Side-chain replacements in a minibinder against a Haloarculaceae site-specific integrase

The target was a site-specific integrase from Haloarculaceae, possibly a single domain of it.

Target sequence: MTQDLEPIAPQKAVDLYLAQREDDASERTVQAHKYRLKHFVRWCGQEDLTNLNNLTGRRLYEYRLWRKDDGDLNPVSLRTQLSTLRAFVRFCASIDAIESGTHEEVLLPTLDANDDGKDEMLDAERAEKKG

Starting binder sequence: NKKKKRKRKELEEIEEMIQHLESALADLAEYLKDLRKAIKKSKNKKQIEEELEEYEEEYREFLRLLRYYRRKKEKLEQQ

Backbone model:
Amino acid sequence: MTQDLEPIAPQKAVDLYLAQREDDASERTVQAHKYRLKHFVRWCGQEDLTNLNNLTGRRLYEYRLWRKDDGDLNPVSLRTQLSTLRAFVRFCASIDAIESGTHEEVLLPTLDANDDGKDEMLDAERAEKKG
Amino acid sequence: NKKKKRKRKELEEIEEMIQHLESALADLAEYLKDLRKAIKKSKNKKQIEEELEEYEEEYREFLRLLRYYRRKKEKLEQQ
């Protein structure tokens, strides 16, 4: 099962993504996604990733590690930026720039409460469901 | 003393997490609103539906964590 991919540079793909997002999202949302994706384009430049056809799940995990250190990001901020990246990668598949399904390989960091608090949260959520 | 400084430091960390979660939830709420509008107009409903489901789940996770940290803050302040 071979997908024919269309070459595209990272910044060009981001420009296309934001143009589509301008049609279906507020200006505030578009600016937030633009800001978050600037970091991904910068990383691509540092890694000489000039064609998104070469973007893989392994490379996406490397980006996650790099971005955490690069921005000294708390887990919520990192997960927010990776969620935006996931939406971008999904868009890239829709224009045949990246293999379909690659967005699922953008792994989001787990945002656990500590283990000591898990049962307490679950009990409260169960009570809300029954009520 | 040492116990009071540990408690104060833990409380500061909890407050920072609450601030991050509140900010992220506000951003998610705005984006979810945008996606719900877009789904009514879009030719690509399936793609928007997938995004909507993912971000609704993200919103629920952040809200669950916010409730956890707010309760943790209350318990710590009552000591």
């Amino acid at each position: 099962m071979t997908q024919d991919l269309e070459p595209i540079a990272p910044q060009k793909a981001v420009d296309l993504y934001l143009a589509q997002r301008e049609d279906d999202a507020s200006e505030r949302t578009v600016q937030a996604h633009k800001y978050r994706l600037k970091h991904f384009v910068r990383w691509c430049g540092q890694e000489d990733l000039t064609n998104l056809n070469n973007l893989t799940g392994r490379r996406l995990y490397e980006y996650r590690l790099w971005r955490k250190d690069d921005g000294d990001l708390n887990p919520v901020s990192l997960r927010t930026q990776l969620s935006t990246l996931r939406a971008f990668v999904r868009f890239c598949a829709s224009i045949d720039a990246i293999e379909s399904g690659t967005h699922e390989e953008v792994l989001l960091p787990t945002l656990d409460a500590n283990d000591d608090g898990k049962d307490e949260m679950l009990d409260a959520e169960r009570a809300e469901k029954k009520g | 003393n040492k116990k009071k400084k540990r408690k104060r430091k833990e409380l500061e960390e909890i407050e920072e997490m609450i601030q991050h979660l509140e900010s992220a939830l506000a951003d998610l709420a705005e984006y979810l609103k945008d996606l719900r509008k877009a789904i009514k107009k879009s030719k690509n409903k399936k793609q928007i539906e997938e995004e909507l489901e993912e971000y609704e789940e993200e919103y629920r996770e952040f809200l669950r964590l916010l409730r956890y940290y707010r309760r943790k803050k209350e318990k710590l302040e009552q000591q």

All structures and effects described here came from computational prediction, and none was confirmed by experiment.

The first design combined Y31E and Y68I, and its predicted binding was stronger than that of the starting binder. In the binder's first helix, Y31 had packed against target R21, T29 and H33; the glutamate gave up R21, kept the other two and added a hydrogen bond to H33. In the second helix, I68 retained the tyrosine's contact with target A113 but not with G117, while binder Y69 and K72 also reached A113. An acid plausibly suited the arginine-rich surface around position 31, although the two replacements could not be assessed separately. This design became the baseline.

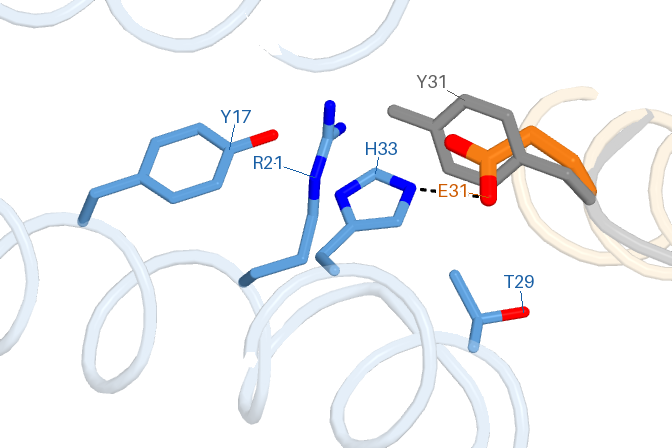
Y31E beside target Y17, R21, T29 and H33, with the old side chain in gray, the new one in orange and target residues in blue. Dashes in these pictures mark polar contacts in a single prediction; only those that persist from model to model count as bonds in the text.

Y55D with K72L left predicted binding essentially unchanged, and neither was kept. Both lay in the second helix. Y55 had only grazed the target, and the shorter aspartate made no lasting contact. L72 exchanged the lysine's hydrogen bond to the backbone of target A113 for packing against target K118.

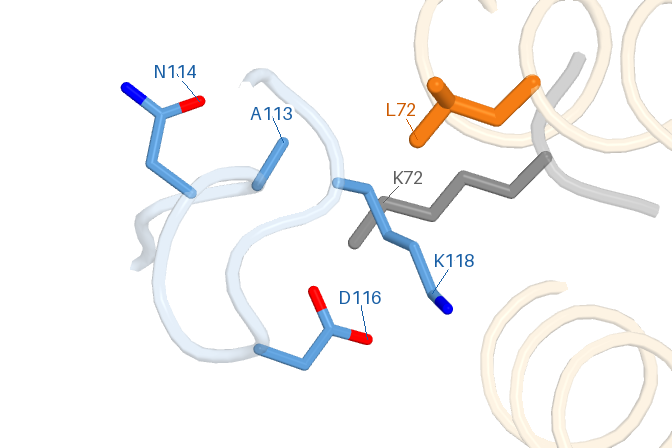
K72L with target A113, N114, D116 and K118.

N44F, in the loop between the binder's helices, also made no appreciable difference to predicted binding. Neither side chain held a contact with the target. The hydrogen bond from binder K72 to target A113 disappeared, again without evident cost, and the baseline stood.

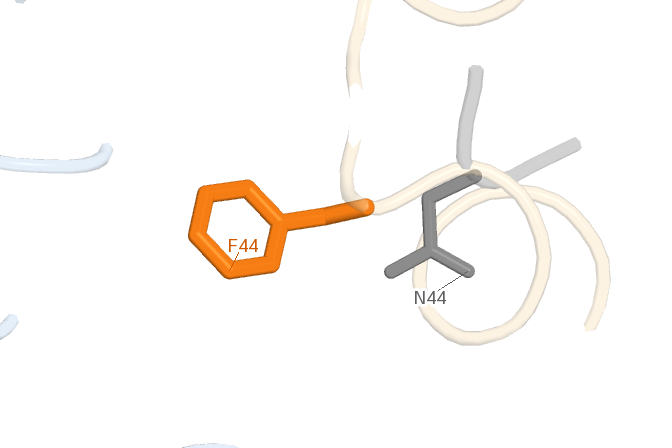
N44F, with no target residue close enough to be drawn.

Together, K9R, D27Q and E58M produced a predicted gain. Position 9 stayed clear of the target. In the first helix, Q27 traded the aspartate's salt bridges with target R28 and R36 for a hydrogen bond to R36. In the second, M58 gave up a salt bridge with target R79 and packed against S83. Nonpolar packing may have been worth more than the lost charge pairs, but no single replacement could be credited. All three entered the baseline.

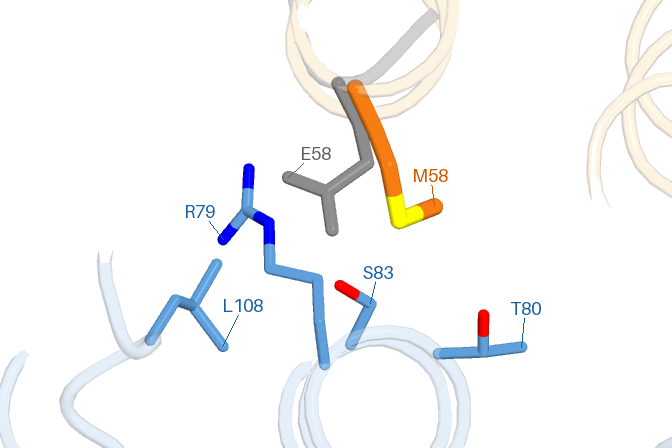
E58M among target R79, T80, S83 and L108.

Predicted binding was stronger again with A38M, which was carried forward. The alanine, in the first helix, had touched only target D24, whereas methionine reached R21 as well. New salt bridges also joined binder K41 to target D24 and binder E54 to target R86, although binder Y69 lost its packing on target A113. The long, flexible side chain probably filled space that alanine had left empty, lying against the arginine without introducing a charge.

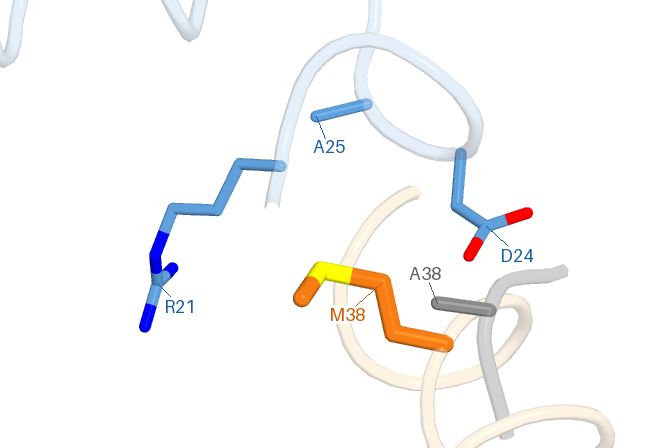
A38M next to target R21, D24 and A25.

E13G had a neutral predicted effect and was not adopted. This position in the first helix had no persistent target contact with either residue, and glycine's tendency to destabilize helices did not show in the result.

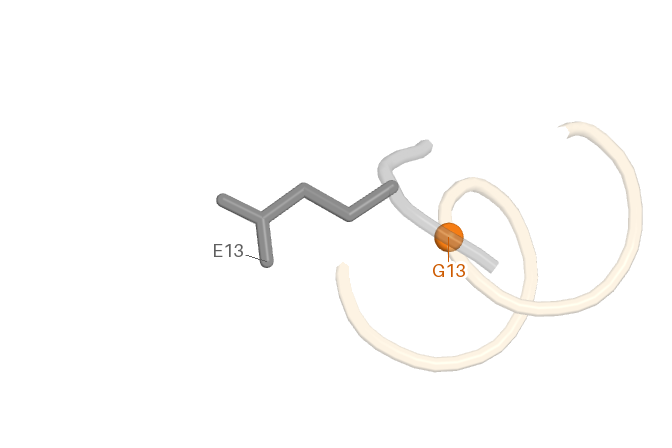
E13G, with no target residue near enough to be shown.

The pair A24S and Q27M, both in the first helix, brought neither a predicted gain nor a loss. Serine, like alanine, only brushed the target near V76. M27 packed against target R28, T29 and A32, which the glutamine by then scarcely touched, but binder M17 lost contact with target P75, and binder E54 its packing on target R86. These changes may have offset one another, and the baseline was retained.

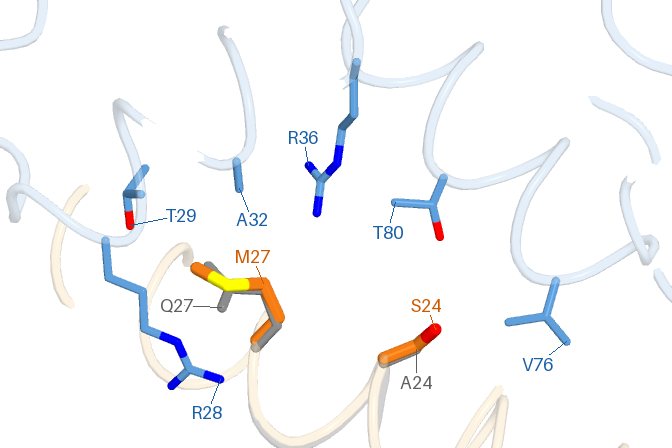
Q27M and A24S with target R28, T29, A32, R36, V76 and T80.

With Q47V, in the second helix, predicted binding held level. Valine packed against target R90 as glutamine had, suggesting that this contact did not require an amide. A hydrogen bond from binder E61 to the backbone of target L111 was lost, and the replacement was set aside.

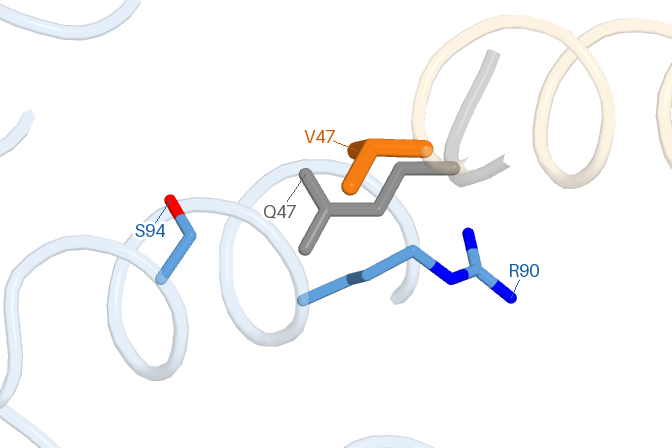
Q47V beside target R90 and S94.

Combining D34K, M38H and Y55E caused a large predicted loss, and the design was rejected. In the first helix, D34 had hydrogen-bonded to the backbone and side chain of target S26 and to T29; lysine, which cannot accept such bonds, merely packed on S26. H38 hydrogen-bonded to target D24 but no longer reached R21. In the second helix, E55 lost the packing on target S83 and the hydrogen bond to T84 that Y55 made in this baseline. The salt bridge from binder K41 to target D24 also broke. Disruption of the D34 network was a likely contributor, though its share was not isolated.

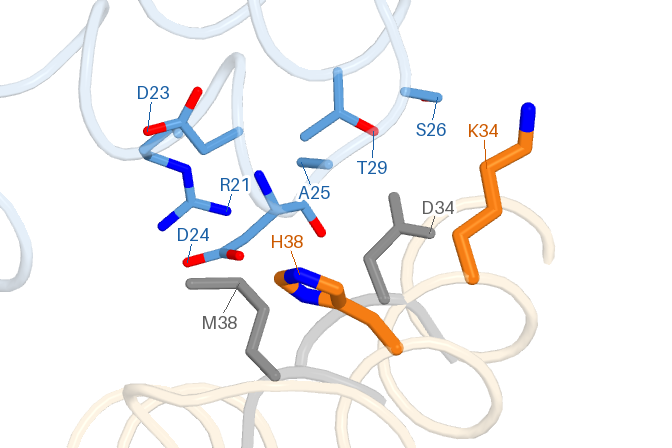
D34K and M38H facing target R21, D23, D24, A25, S26 and T29.

H20N did not shift predicted binding and was not retained. In the first helix, asparagine preserved the histidine's packing on target N74 and V76 without its hydrogen bond to N74, while binder L65 and Y69 gained contacts with target D112 and A113, respectively. The hydrogen bond thus appeared dispensable.

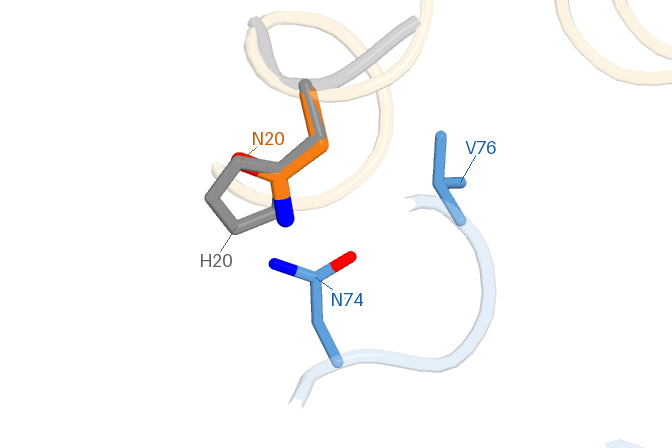
H20N near target N74 and V76, with the old binder laid onto the new pose.

Predicted binding was much weaker after E30A, E31N and L35M, all in the first helix, and they were discarded. A30 lost the hydrogen bond to target S26 and most of the contact with R28. E31 had hydrogen-bonded to target H33 and, in this baseline, formed a salt bridge with R36; the shorter, neutral asparagine made only a hydrogen bond to T29. Position 35 had little contact before or after. Removing two acids from a positively charged patch offered the most plausible explanation.

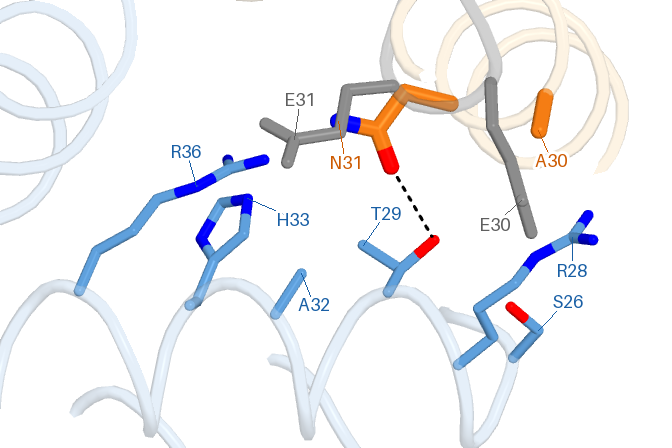
E31N and E30A with target S26, R28, T29, A32, H33 and R36.

M58H alone gave a predicted loss, so methionine stayed. Histidine formed hydrogen bonds to target R79 and S83, where methionine had packed against both. Although binder Q27 regained its bond to target R36, binder M17, H20 and Y55 lost packing on target P75, V76 and S83, respectively. The rigid polar ring seemed to fit less well than a flexible nonpolar chain, and the added hydrogen bonds did not compensate.

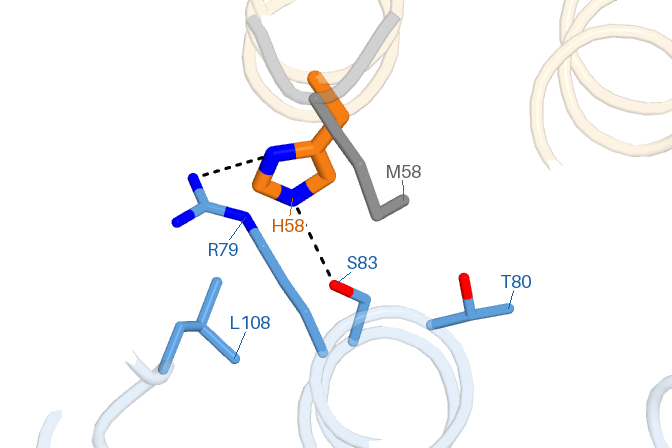
M58H among target R79, T80, S83 and L108.

E31K with I68T resulted in a large predicted loss and was not pursued. E31 had engaged target T29, H33 and R36, and I68 had packed on target A113. The new binder could not be placed on the target with confidence, so its contacts could not be interpreted. Repulsion between the lysine and nearby target arginines was a reasonable inference, but the smaller, more polar threonine may also have mattered.

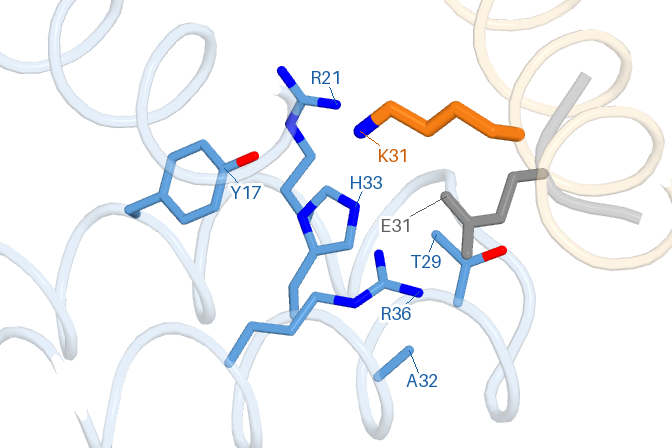
E31K with target Y17, R21, T29, A32, H33 and R36.

K41S and R64H together yielded comparable predicted binding, leaving the baseline in place. Near the end of the first helix, S41 replaced a salt bridge to target D24 with a hydrogen bond. In the second, H64 lost the arginine's salt bridge to target E120 and found no other partner. Neither charge pair appeared essential.

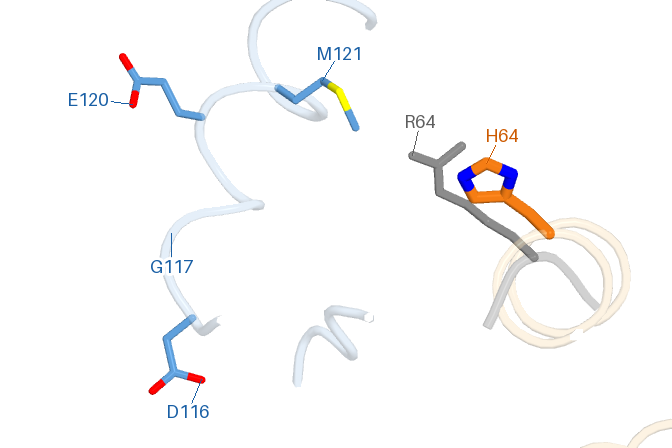
R64H near target D116, G117, E120 and M121.

A large predicted loss followed M38D, which was rejected. The aspartate lost the methionine's packing on target R21 and placed a negative charge beside target D24. One helical turn away, binder D34 lost hydrogen bonds to target S26 and T29, and binder E30 lost its bond to S26. Repulsion probably disturbed this whole stretch of the interface, which would explain why aspartate fared so poorly where even alanine had been tolerated.

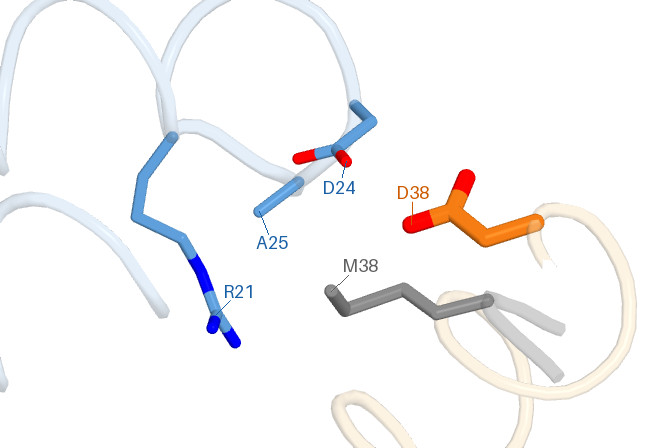
M38D next to target R21, D24 and A25.

The combination of K41T, I48L and L65V gave a predicted gain and became the baseline. T41 hydrogen-bonded to target D24 in place of the lysine's salt bridge. In the second helix, L48 only skimmed target Q20 and R21, and V65 packed on target L111 and A113 just as leucine had. Binder M17 shifted from target P75 to V76. These modest changes did not clearly account for the gain.

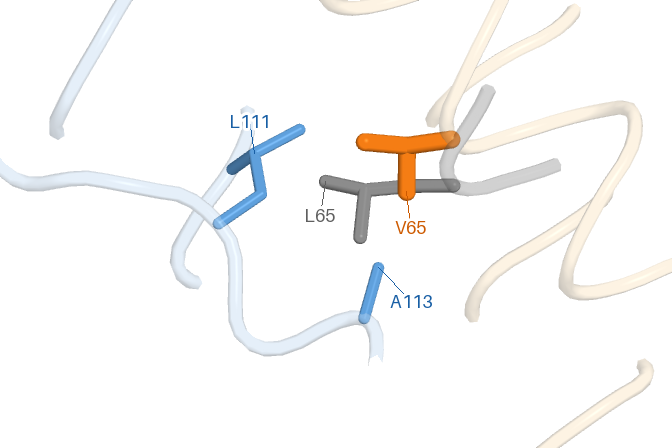
L65V against target L111 and A113.

Y69S, in the second helix, left predicted binding where it was and was not taken up. The tyrosine had lain only loosely against target D112 and A113, so the serine's lack of contact presumably cost little.

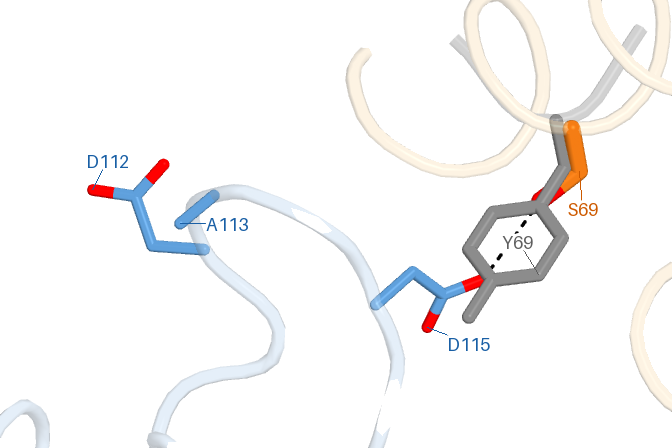
Y69S near target D112, A113 and D115.

K72L, this time on its own, had no clear predicted effect. The lysine had hardly touched target N114, and leucine packed on target M121 instead. This peripheral nonpolar contact apparently added little, and lysine was kept.

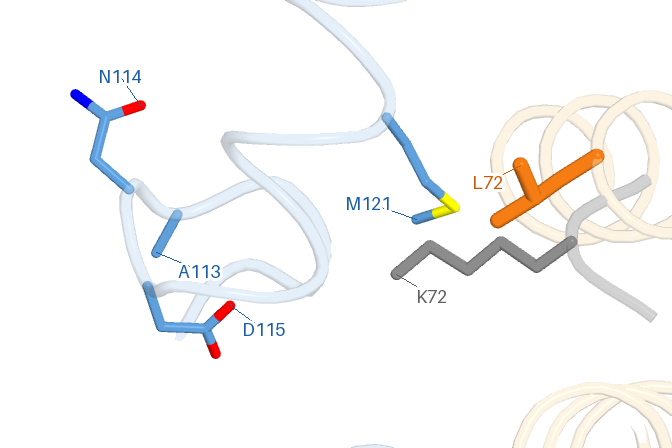
K72L with target A113, N114, D115 and M121.

E10K, E16Q and N44F together did not alter predicted binding appreciably, and the baseline remained. Positions 10 and 16 in the first helix stayed out of contact with the target. In the loop, F44 packed against target Q20, which the asparagine had only brushed, without evident benefit.

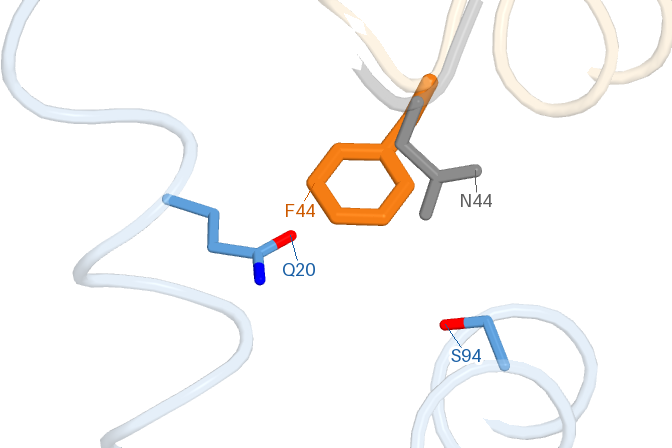
N44F beside target Q20 and S94.

The best design overall therefore carried K9R, D27Q, Y31E, A38M, K41T, I48L, E58M, L65V and Y68I. Its interface was modelled with confidence, and its predicted binding was far stronger than that of the starting binder.

Final binder sequence: NKKKKRKRRELEEIEEMIQHLESALAQLAEELKDLRKMIKTSKNKKQLEEELEEYEEMYREFLRVLRIYRRKKEKLEQQ

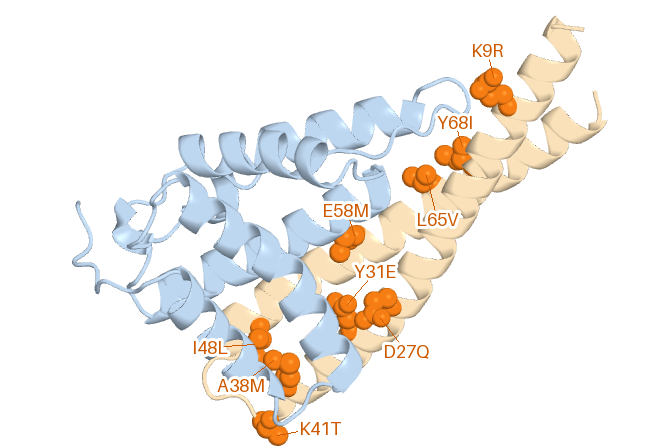
The final complex, with the target in pale blue, the binder in pale orange and side chains that differ from the start as orange spheres.

Overall, the predictions favored a binder that met this arginine-rich surface with well-placed acids and nonpolar packing. In the first helix, they favored D34 and E30 as hydrogen-bond acceptors at target S26, with D34 also reaching T29, and E31 facing target H33 and R36, although these positions were only ever changed alongside others. The clearest single-position evidence favored a long, uncharged, flexible side chain, methionine, at both binder position 38, against target R21 and D24, and position 58, against target R79 and S83.

The favored design also paired binder E50, E51, E54 and E61 with target R90, R21, R86 and R79, and placed binder M17, L21, F62, V65 and I68 against target V76, L111 and A113; most of these residues were never varied. Binder positions 13, 20, 44, 47, 69 and 72 tolerated the replacements tried. The predictions argued against an acid at binder position 38 beside target D24, against histidine at position 58 and, less directly, against removing or reversing the negative charges at positions 30, 31 and 34.